How can a small helical protein cover a surface where oily side chains lie among lysines and glutamates? Burying nonpolar atoms usually helps, but a charge stripped of water needs a partner, and every side chain must fit its space. The surface here belongs to phosphoglycolate phosphatase from Candidatus Nanopelagicus hibericus, and the binder has 72 residues. Every structure below, and every gain, loss or tie, is a computed estimate rather than a measurement.

Target sequence: MRQKRYAFHMQRAKNYKKIKIFWDIDGTLLQTHGAAAVPFANAVSKFAGQEVQIERKKLSGFTDYEIAQYLLKSINMETPFNEITQILNEYSLLLPSSLRESKTQVIGEIKKTLIMLHESPNIELAIGTGNCLNGALIKLSHVDLLQYFDKNNLFYSTEKDWNRDLVIENAKNSLAEDQVGLVIGDSPRDILSAKNSDLFVMAAATGAHSSIELLDMKPDYLLENSWTSDDLFKGFEKILRN

Starting binder: MRRSSPELKRRVERYIRRVLPEDEREEYRRGIEEISRRSLARLLAVLERYQSDPEAILLAIRFFFLFSFRFE

In silico complex, binder last:
Amino acid sequence: MRQKRYAFHMQRAKNYKKIKIFWDIDGTLLQTHGAAAVPFANAVSKFAGQEVQIERKKLSGFTDYEIAQYLLKSINMETPFNEITQILNEYSLLLPSSLRESKTQVIGEIKKTLIMLHESPNIELAIGTGNCLNGALIKLSHVDLLQYFDKNNLFYSTEKDWNRDLVIENAKNSLAEDQVGLVIGDSPRDILSAKNSDLFVMAAATGAHSSIELLDMKPDYLLENSWTSDDLFKGFEKILRN
Amino acid sequence: MRRSSPELKRRVERYIRRVLPEDEREEYRRGIEEISRRSLARLLAVLERYQSDPEAILLAIRFFFLFSFRFE
């Protein structure tokens, strides 16, 4: 009796035929090396009428809406999200020139990895990001990665989906019945949001957080700094064969 | 040009032998017997596109068959 129920449960858990991967952007697919923080701070400062500063690690994994709200709250401004949208529109106008003047680049073997994943019929590429839409589009276009993601597979922050849990819940709801969902990101927020939506998560130690910090959050797999496409494949094996 | 299913399998198998460790080859060979002719042709087109890059060939094969061994 116990053996039959265990075998049935294991067989049912292995009925997936496809994987949908929700990639974070900053610290996962690409590094801006602070080039996004400057126009972001400038847009907030312009709106606020005073200078604000961004501490990138403290805000790692938060959405653009959360970051803008936090910065304005730190100077005693309670700002509704529709006005934060205006700030993010200004940020988006400033962002392209800042990226062009920067060393913004793809992380490691990401370009080759996405190319080969995109060729597979069993893998669907998506974005799960704290960026607002325009920020995501500008960054991905700058490093020539946007072409690997269908426009309907971009999950980003909005006035309604202002935190990462909401963004990733929308990503979860996009899954077909025969798809397993996987988040790949570099922050504790990526791990927490994936777990809150019952998605698998691989943590990549390519952003602001150490391998030790990320492992304490108990991701399903850890991609070390300098991970390769082979390491990603091993992560798939561990997740899908367990 | 129309390629038969046995011809497609033989060509894919040549790539498997080139890039996969010997102890993995039989599992992937069984995998090619269980996929459609359309899927097999799609895989071969990718392998031929990247034929000068052994790492890309390996990744294409491994990602293509990611779910093929779940029936075991």
């Amino acid at each position: 009796m116990r053996q039959k129920r265990y075998a049935f449960h294991m067989q049912r858990a292995k009925n997936y035929k496809k994987i949908k991967i929700f990639w974070d952007i900053d610290g996962t697919l690409l590094q801006t090396h602070g080039a996004a923080a400057v126009p972001f701070a400038n847009a907030v400062s312009k709106f606020a009428g005073q200078e604000v500063q961004i501490e990138r690690k403290k805000l790692s994994g938060f959405t653009d809406y959360e970051i803008a709200q936090y910065l304005l709250k730190s100077i005693n401004m309670e700002t509704p999200f529709n006005e934060i949208t205006q700030i993010l529109n200004e940020y988006s106008l400033l962002l392209p020139s800042s990226l062009r003047e920067s060393k913004t680049q793809v992380i490691g073997e990401i370009k080759k990895t996405l190319i080969m994943l995109h060729e597979s019929p069993n893998i669907e590429l998506a974005i799960g990001t704290g960026n607002c839409l325009n920020g995501a589009l500008i960054k991905l276009s700058h490093v020539d990665l946007l072409q690997y993601f269908d426009k309907n597979n971009l999950f980003y922050s909005t006035e309604k989906d202002w935190n990462r849990d909401l963004v990733i819940e929308n990503a979860k709801n996009s899954l077909a019945e025969d798809q397993v969902g996987l988040v790949i990101g570099d922050s504790p927020r990526d791990i927490l949001s994936a777990k809150n939506s019952d998605l698998f998560v691989m943590a990549a130690a390519t952003g602001a957080h150490s391998s030790i910090e990320l492992l304490d959050m108990k991701p399903d797999y850890l991609l070390e700094n300098s991970w390769t496409s082979d390491d990603l494949f091993k992560g798939f094996e561990k997740i899908l064969r367990n | 040009m129309r390629r038969s299913s046995p011809e497609l399998k033989r060509r894919v198998e040549r790539y498997i032998r080139r890039v996969l460790p010997e102890d993995e080859r039989e599992e992937y060979r069984r995998g090619i017997e269980e996929i459609s002719r359309r899927s097999l042709a799609r895989l071969l087109a990718v392998l031929e596109r990247y034929q000068s890059d052994p790492e890309a060939i390996l990744l294409a094969i491994r990602f293509f068959f990611l779910f093929s061994f779940r029936f075991e």

Each round mutates the running best, initially the starting binder, and is compared with it. Mutations are always in the binder, whose third and fourth helices make most of the contacts.

What does V46I+F63A+F64M do in round 1? V46 rests against the target's E119 and F64 against its P121, while F63 sits among target residues M116, L117, I123, F233 and F236. Predicted affinity falls sharply. I46 adds M116 and M64 keeps the old contacts, but A63 retains only L117 from that nonpolar cluster. Emptying this space is the likeliest cost, although the mutations are not separated.

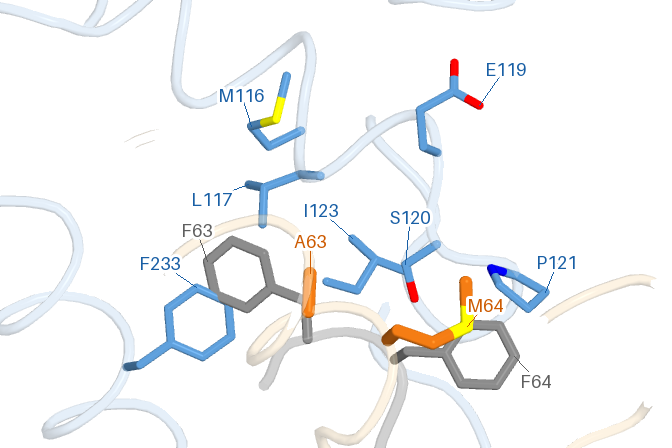
F63A and F64M near target M116, L117, P121 and F233, with old side chains gray, new ones orange and target residues blue. The close-ups each come from a single predicted structure, whose polar contacts are dashed; a bond that most other predictions lack is treated as absent in the text.

How does R42E+R49E+A56L fare in round 2? On the third helix, R42 touches the target's P121 and R49 forms a salt bridge with its E119; on the fourth, A56 meets its M116. The calculation strongly disfavors the variant. No reliable binding arrangement emerges, so there are no new contacts to read. The added acids may repel E119, and leucine may crowd position 56.

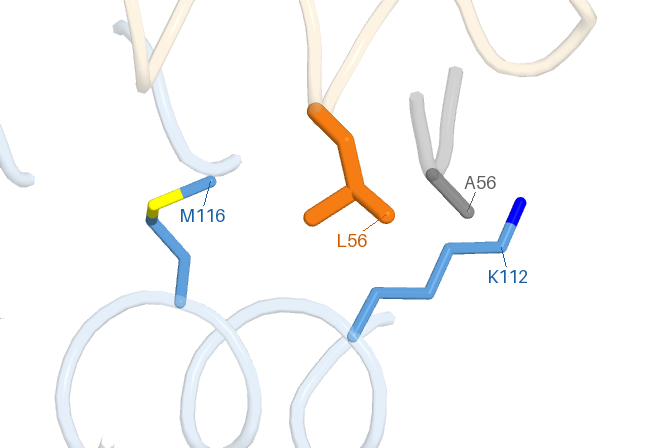
A56L beside target K112 and M116.

Round 3 tries Y28M on the second helix, where the tyrosine only grazes the target's F233: does so peripheral a residue matter? The variant ranks lower. M28 brushes the target's F8 instead, the binder repositions, and R42 replaces R49 as the salt-bridge partner of target E119. These contacts do not clearly explain the loss; the tyrosine may help hold the binder's own helices together.

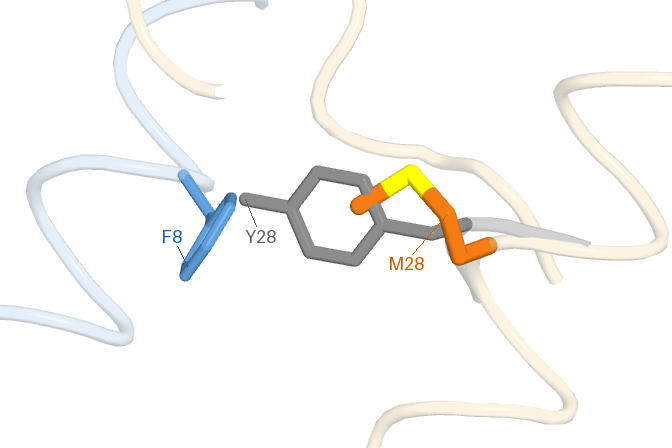
Y28M and target F8, with the old binder overlaid on the new pose.

What follows from E55K+R62Q+R70L in round 4? E55 pairs with the target's K112, though it also lies near the like-charged E109. R62 pairs with target D230, and R70 hydrogen-bonds to the backbone of target A13, K14 and L240. The combination is predicted to be damaging. K55 now touches D230, Q62 keeps only a contact with F233, and L70 lies against E237, L240 and R241. Both salt bridges and the arginine's hydrogen bonds are gone, and the new contacts apparently do not repay them.

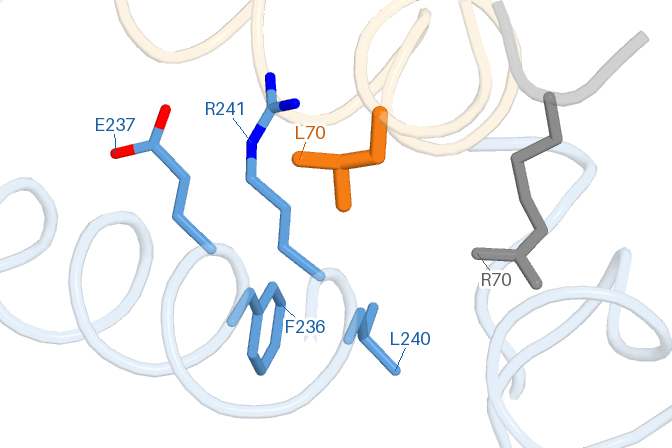
R70L among target F236, E237, L240 and R241, with the old binder overlaid on the new pose.

Where does R42I+F63N+F67Y lead in round 5? R42 touches the target's P121, F63 occupies the nonpolar cluster, and F67 lies along target residues Y16 to I19, N122 and L240. This design ranks far lower, and the model cannot place it with confidence. A polar asparagine among oily residues is a plausible cause, but the added hydroxyl at 67 or the lost arginine could contribute.

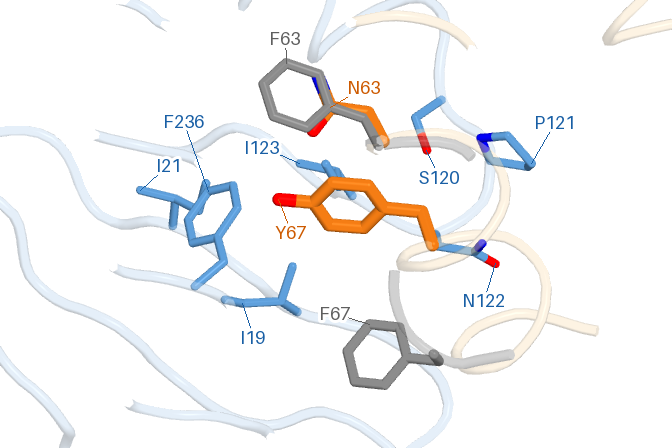
F67Y and F63N with target I19, N122, I123 and F236, the variant overlaid on the earlier pose.

And Y50F+A56S+L59T in round 6? Y50 covers the target's I115 and M116 and hydrogen-bonds to its E119. A56 touches M116, and L59 touches both M116 and S229. Predicted affinity rises, and this becomes the running best. In an adjusted pose, F50 lies over K112, I115 and M116, S56 hydrogen-bonds to K112, and T59 keeps the leucine's partners. Binder R42 takes over the E119 salt bridge, R49 moves onto I115, and A60 reaches M116. The gain may reflect a closer fit with a new polar partner for the lysine, though no single mutation can claim it.

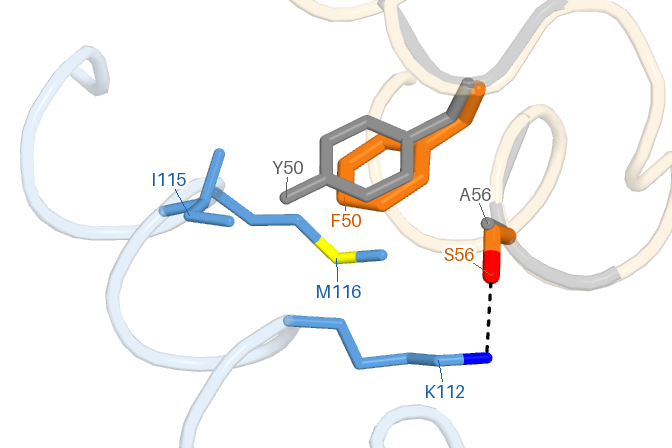
Y50F and A56S beside target K112, I115 and M116, with the old binder overlaid on the new pose.

What happens with F63Y+F65L+F71Y in round 7? F63 now contacts the target's M116, L117, L232, F233 and F236. F65 has no consistent partner, and F71, in the tail, lies on target K17, K18, I19, N122 and L240. The calculation disfavors the set. Y63 hydrogen-bonds to the backbone of S229 and F233, L65 finds the target's M10, and Y71 touches only the target's Y16 and K17. The new bonds may not cover the cost of burying a hydroxyl, and the tail has also lost nonpolar contact.

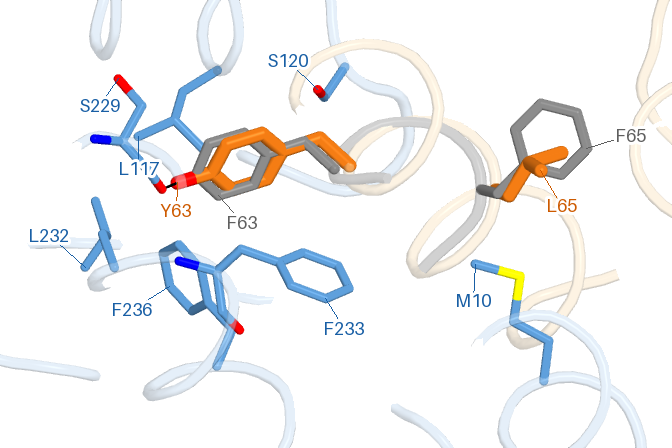
F63Y and F65L with target M10, S229, F233 and F236.

Round 8 brings F63H+F69L+F71Y: how does it compare? F63 and F71 start from the same surroundings, and F69 makes no lasting target contact. The predicted damage is large. H63 hydrogen-bonds to the target's D230 and keeps only F233 from its former neighbors. L69 reaches target M10 and A13, while Y71 loses its hold. The polar ring seems to abandon the cluster for a charged partner, though the detached tail may share the blame.

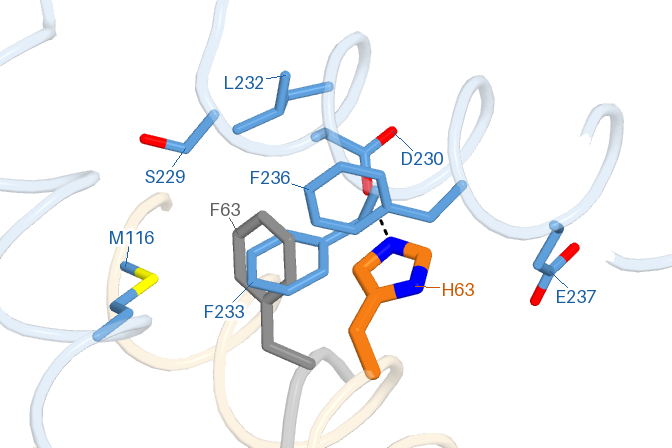
F63H among target M116, D230, F233 and F236.

What about F63I alone, in round 9, replacing the ring that spans the target's M116, L117, L232, F233 and F236? The mutation is predicted to be advantageous and joins the running best. I63 keeps M116, L117 and F233. The binder resettles, with its F67 moving from target P121 and I123 toward target K17 and K18. Since the shorter contact list accompanies a gain, shape probably matters: isoleucine stays nonpolar and may let the helix sit more comfortably.

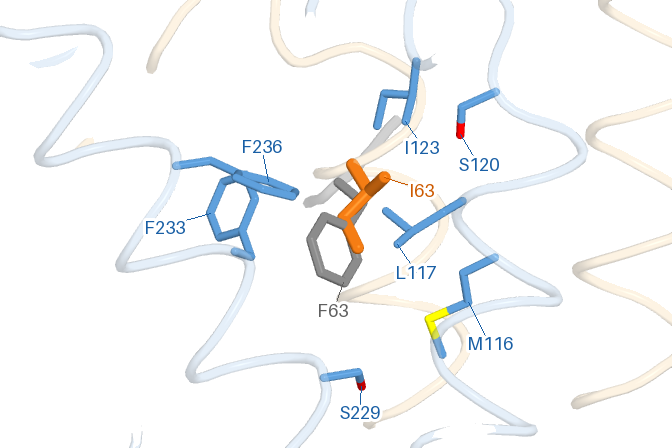
F63I among target M116, L117, F233 and F236.

How is R49L+D53M+A60G received in round 10? R49 leans on the target's I115, D53 in the loop between helices forms a salt bridge with its K112, and A60 touches its M116. The variant is heavily disfavored, with no dependable model of the complex. Methionine cannot replace the charge pair, and glycine both removes a contacting methyl group and tends to loosen a helix. Either could account for the result.

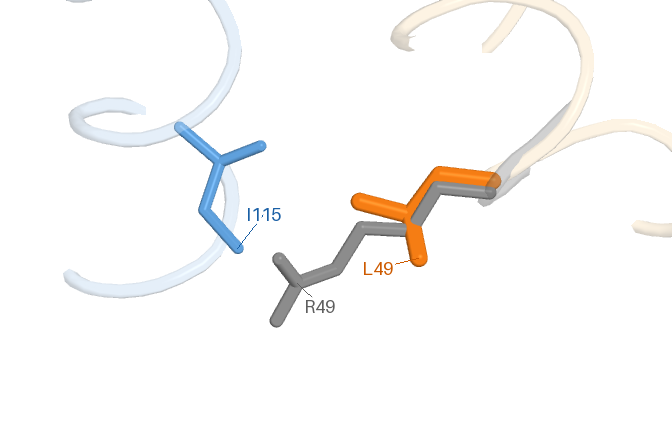
R49L next to target I115, the variant overlaid on the earlier pose.

What comes of T59I+S68K+E72M in round 11? T59 touches the target's M116 and S229, S68 has no regular partner, and terminal E72 lies against the target's K4, sharing a backbone hydrogen bond with it. Predicted affinity falls. I59 contacts S229 and D230, neither K68 nor M72 engages the target, and the displaced binder loses the M116 contacts of V46 and I63 as well. The larger residue at 59 may lever the helices off that methionine, although the tail's lost contact could also count.

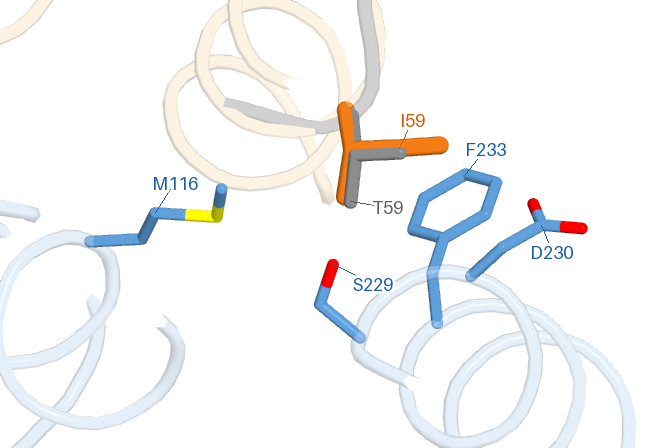
T59I with target M116, S229, D230 and F233.

In round 12, what is the effect of D23K+F64G+E72Q? D23, on the second helix, makes no persistent contact with the target. F64 covers the target's S120 and P121, and E72 meets its K4. The design ranks below the running best. K23 and Q72 find no stable partners, G64 makes just a backbone hydrogen bond to N122, and binder I63 slides off M116 toward I123. Losing the ring over the proline is a reasonable explanation, though not an isolated one.

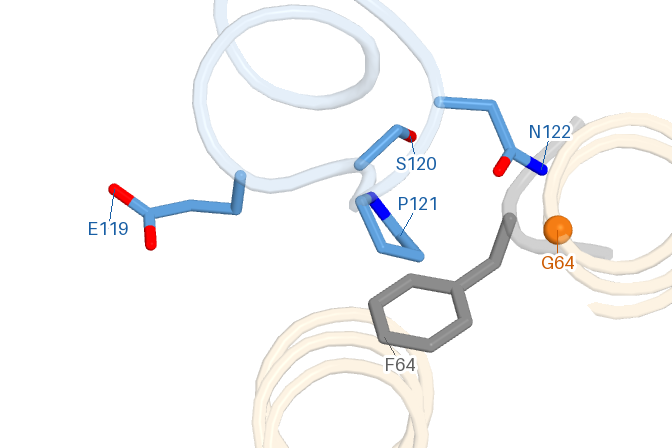
F64G by target E119, S120, P121 and N122.

How does R14G+R49H+L66F turn out in round 13? R14, on the first helix, has no sustained target contact. R49 rests on the target's I115, and L66 on its F233, F236 and L240. The calculation favors this variant, which becomes the running best. G14 remains uninvolved, H49 keeps I115, and F66 adds E237 to the leucine's contacts. As the binder moves, its F67 trades target Y16, K17 and K18 for I123, F236 and a backbone hydrogen bond to N122. Fuller coverage of the nonpolar patch is the likely benefit, but F66 is never tested alone.

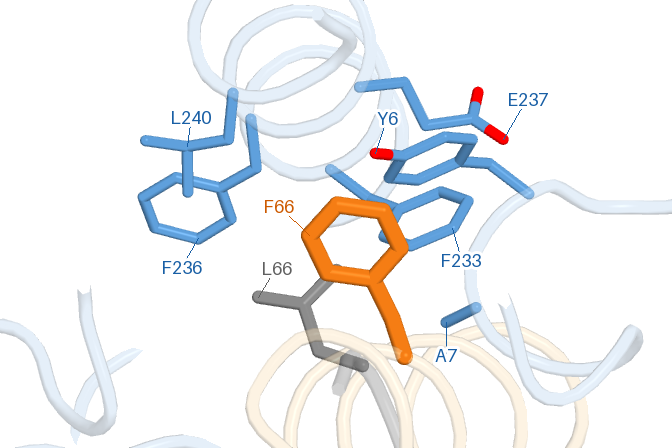
L66F against target F233, F236, E237 and L240.

What does H49L+R70W+E72L change in round 14? H49 touches the target's I115, R70 lies against its L240 and hydrogen-bonds to that residue's backbone, and E72 only skims its N122. The mutations are predicted to be tolerated, with no clear gain, and are not carried forward. L49 keeps I115, W70 keeps L240 without the hydrogen bond, and L72 grazes the target's R5. Binder F66 gains R241 while F71 loses target K18 and I19, so small effects may cancel. Leucine's acceptance at 49 also points toward the other mutations as the trouble in round 10.

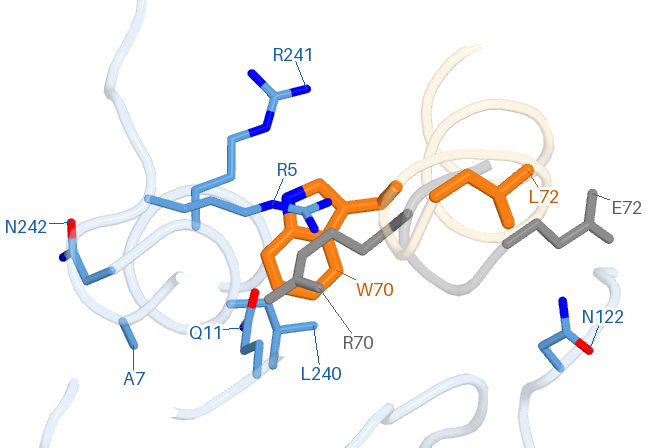
R70W and E72L with target R5, N122, L240 and R241.

What does A60R do in round 15, where the alanine's methyl group sits against the target's M116? Predicted affinity falls steeply, and no convincing complex is obtained. This mutation acts alone, and the likely reason is that a long, charged side chain cannot fit where the helix approaches the methionine so closely.

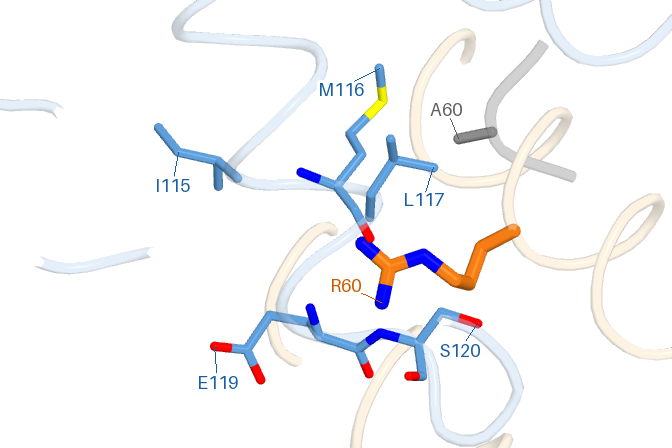
A60R near target I115, M116, L117 and E119.

The best design overall comes from round 13 and carries R14G+R49H+Y50F+A56S+L59T+F63I+L66F. It ranks far above the start, and its interface is predicted with confidence.

Final binder: MRRSSPELKRRVEGYIRRVLPEDEREEYRRGIEEISRRSLARLLAVLEHFQSDPESILTAIRIFFFFSFRFE

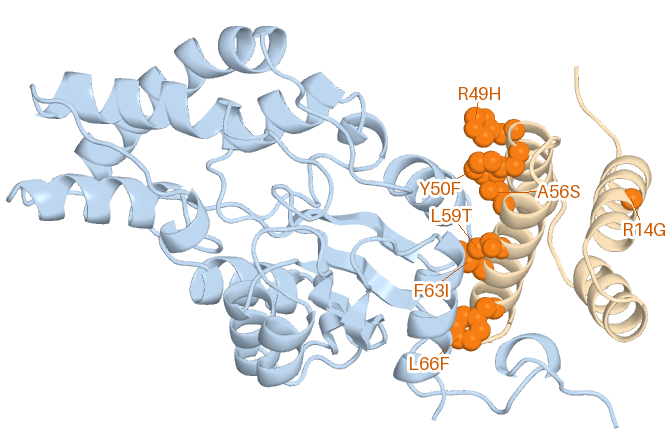
The whole final complex, with the target pale blue, the binder pale orange and side chains that differ from the start as orange spheres.

For this target, the predictions favor a well-fitted nonpolar core over M116, L117, F233, F236 and L240. Binder position 63 does best with isoleucine, which beats phenylalanine in a direct comparison; variants with alanine or polar residues there all rank lower, though each carries other mutations. Position 60 appears to need a small side chain, and alanine serves. With less certainty, the calculations favor threonine at 59 and phenylalanine at 50 over target I115 and M116, at 64 over P121, and at 66 and 67 over F236 and L240. In the tail, F71 covers the target's Y16 to I19.

Around that core, the favored design supplies polar partners: D53 and S56 for the target's K112, and R42 for its E119. Positions 49 and 70 seem more permissive. The predictions argue against bulk at 60, polar groups at 63, acids facing E119 and glycine in place of contacting helix residues, and the result for Y28 cautions that even a residue making little target contact may be costly to replace.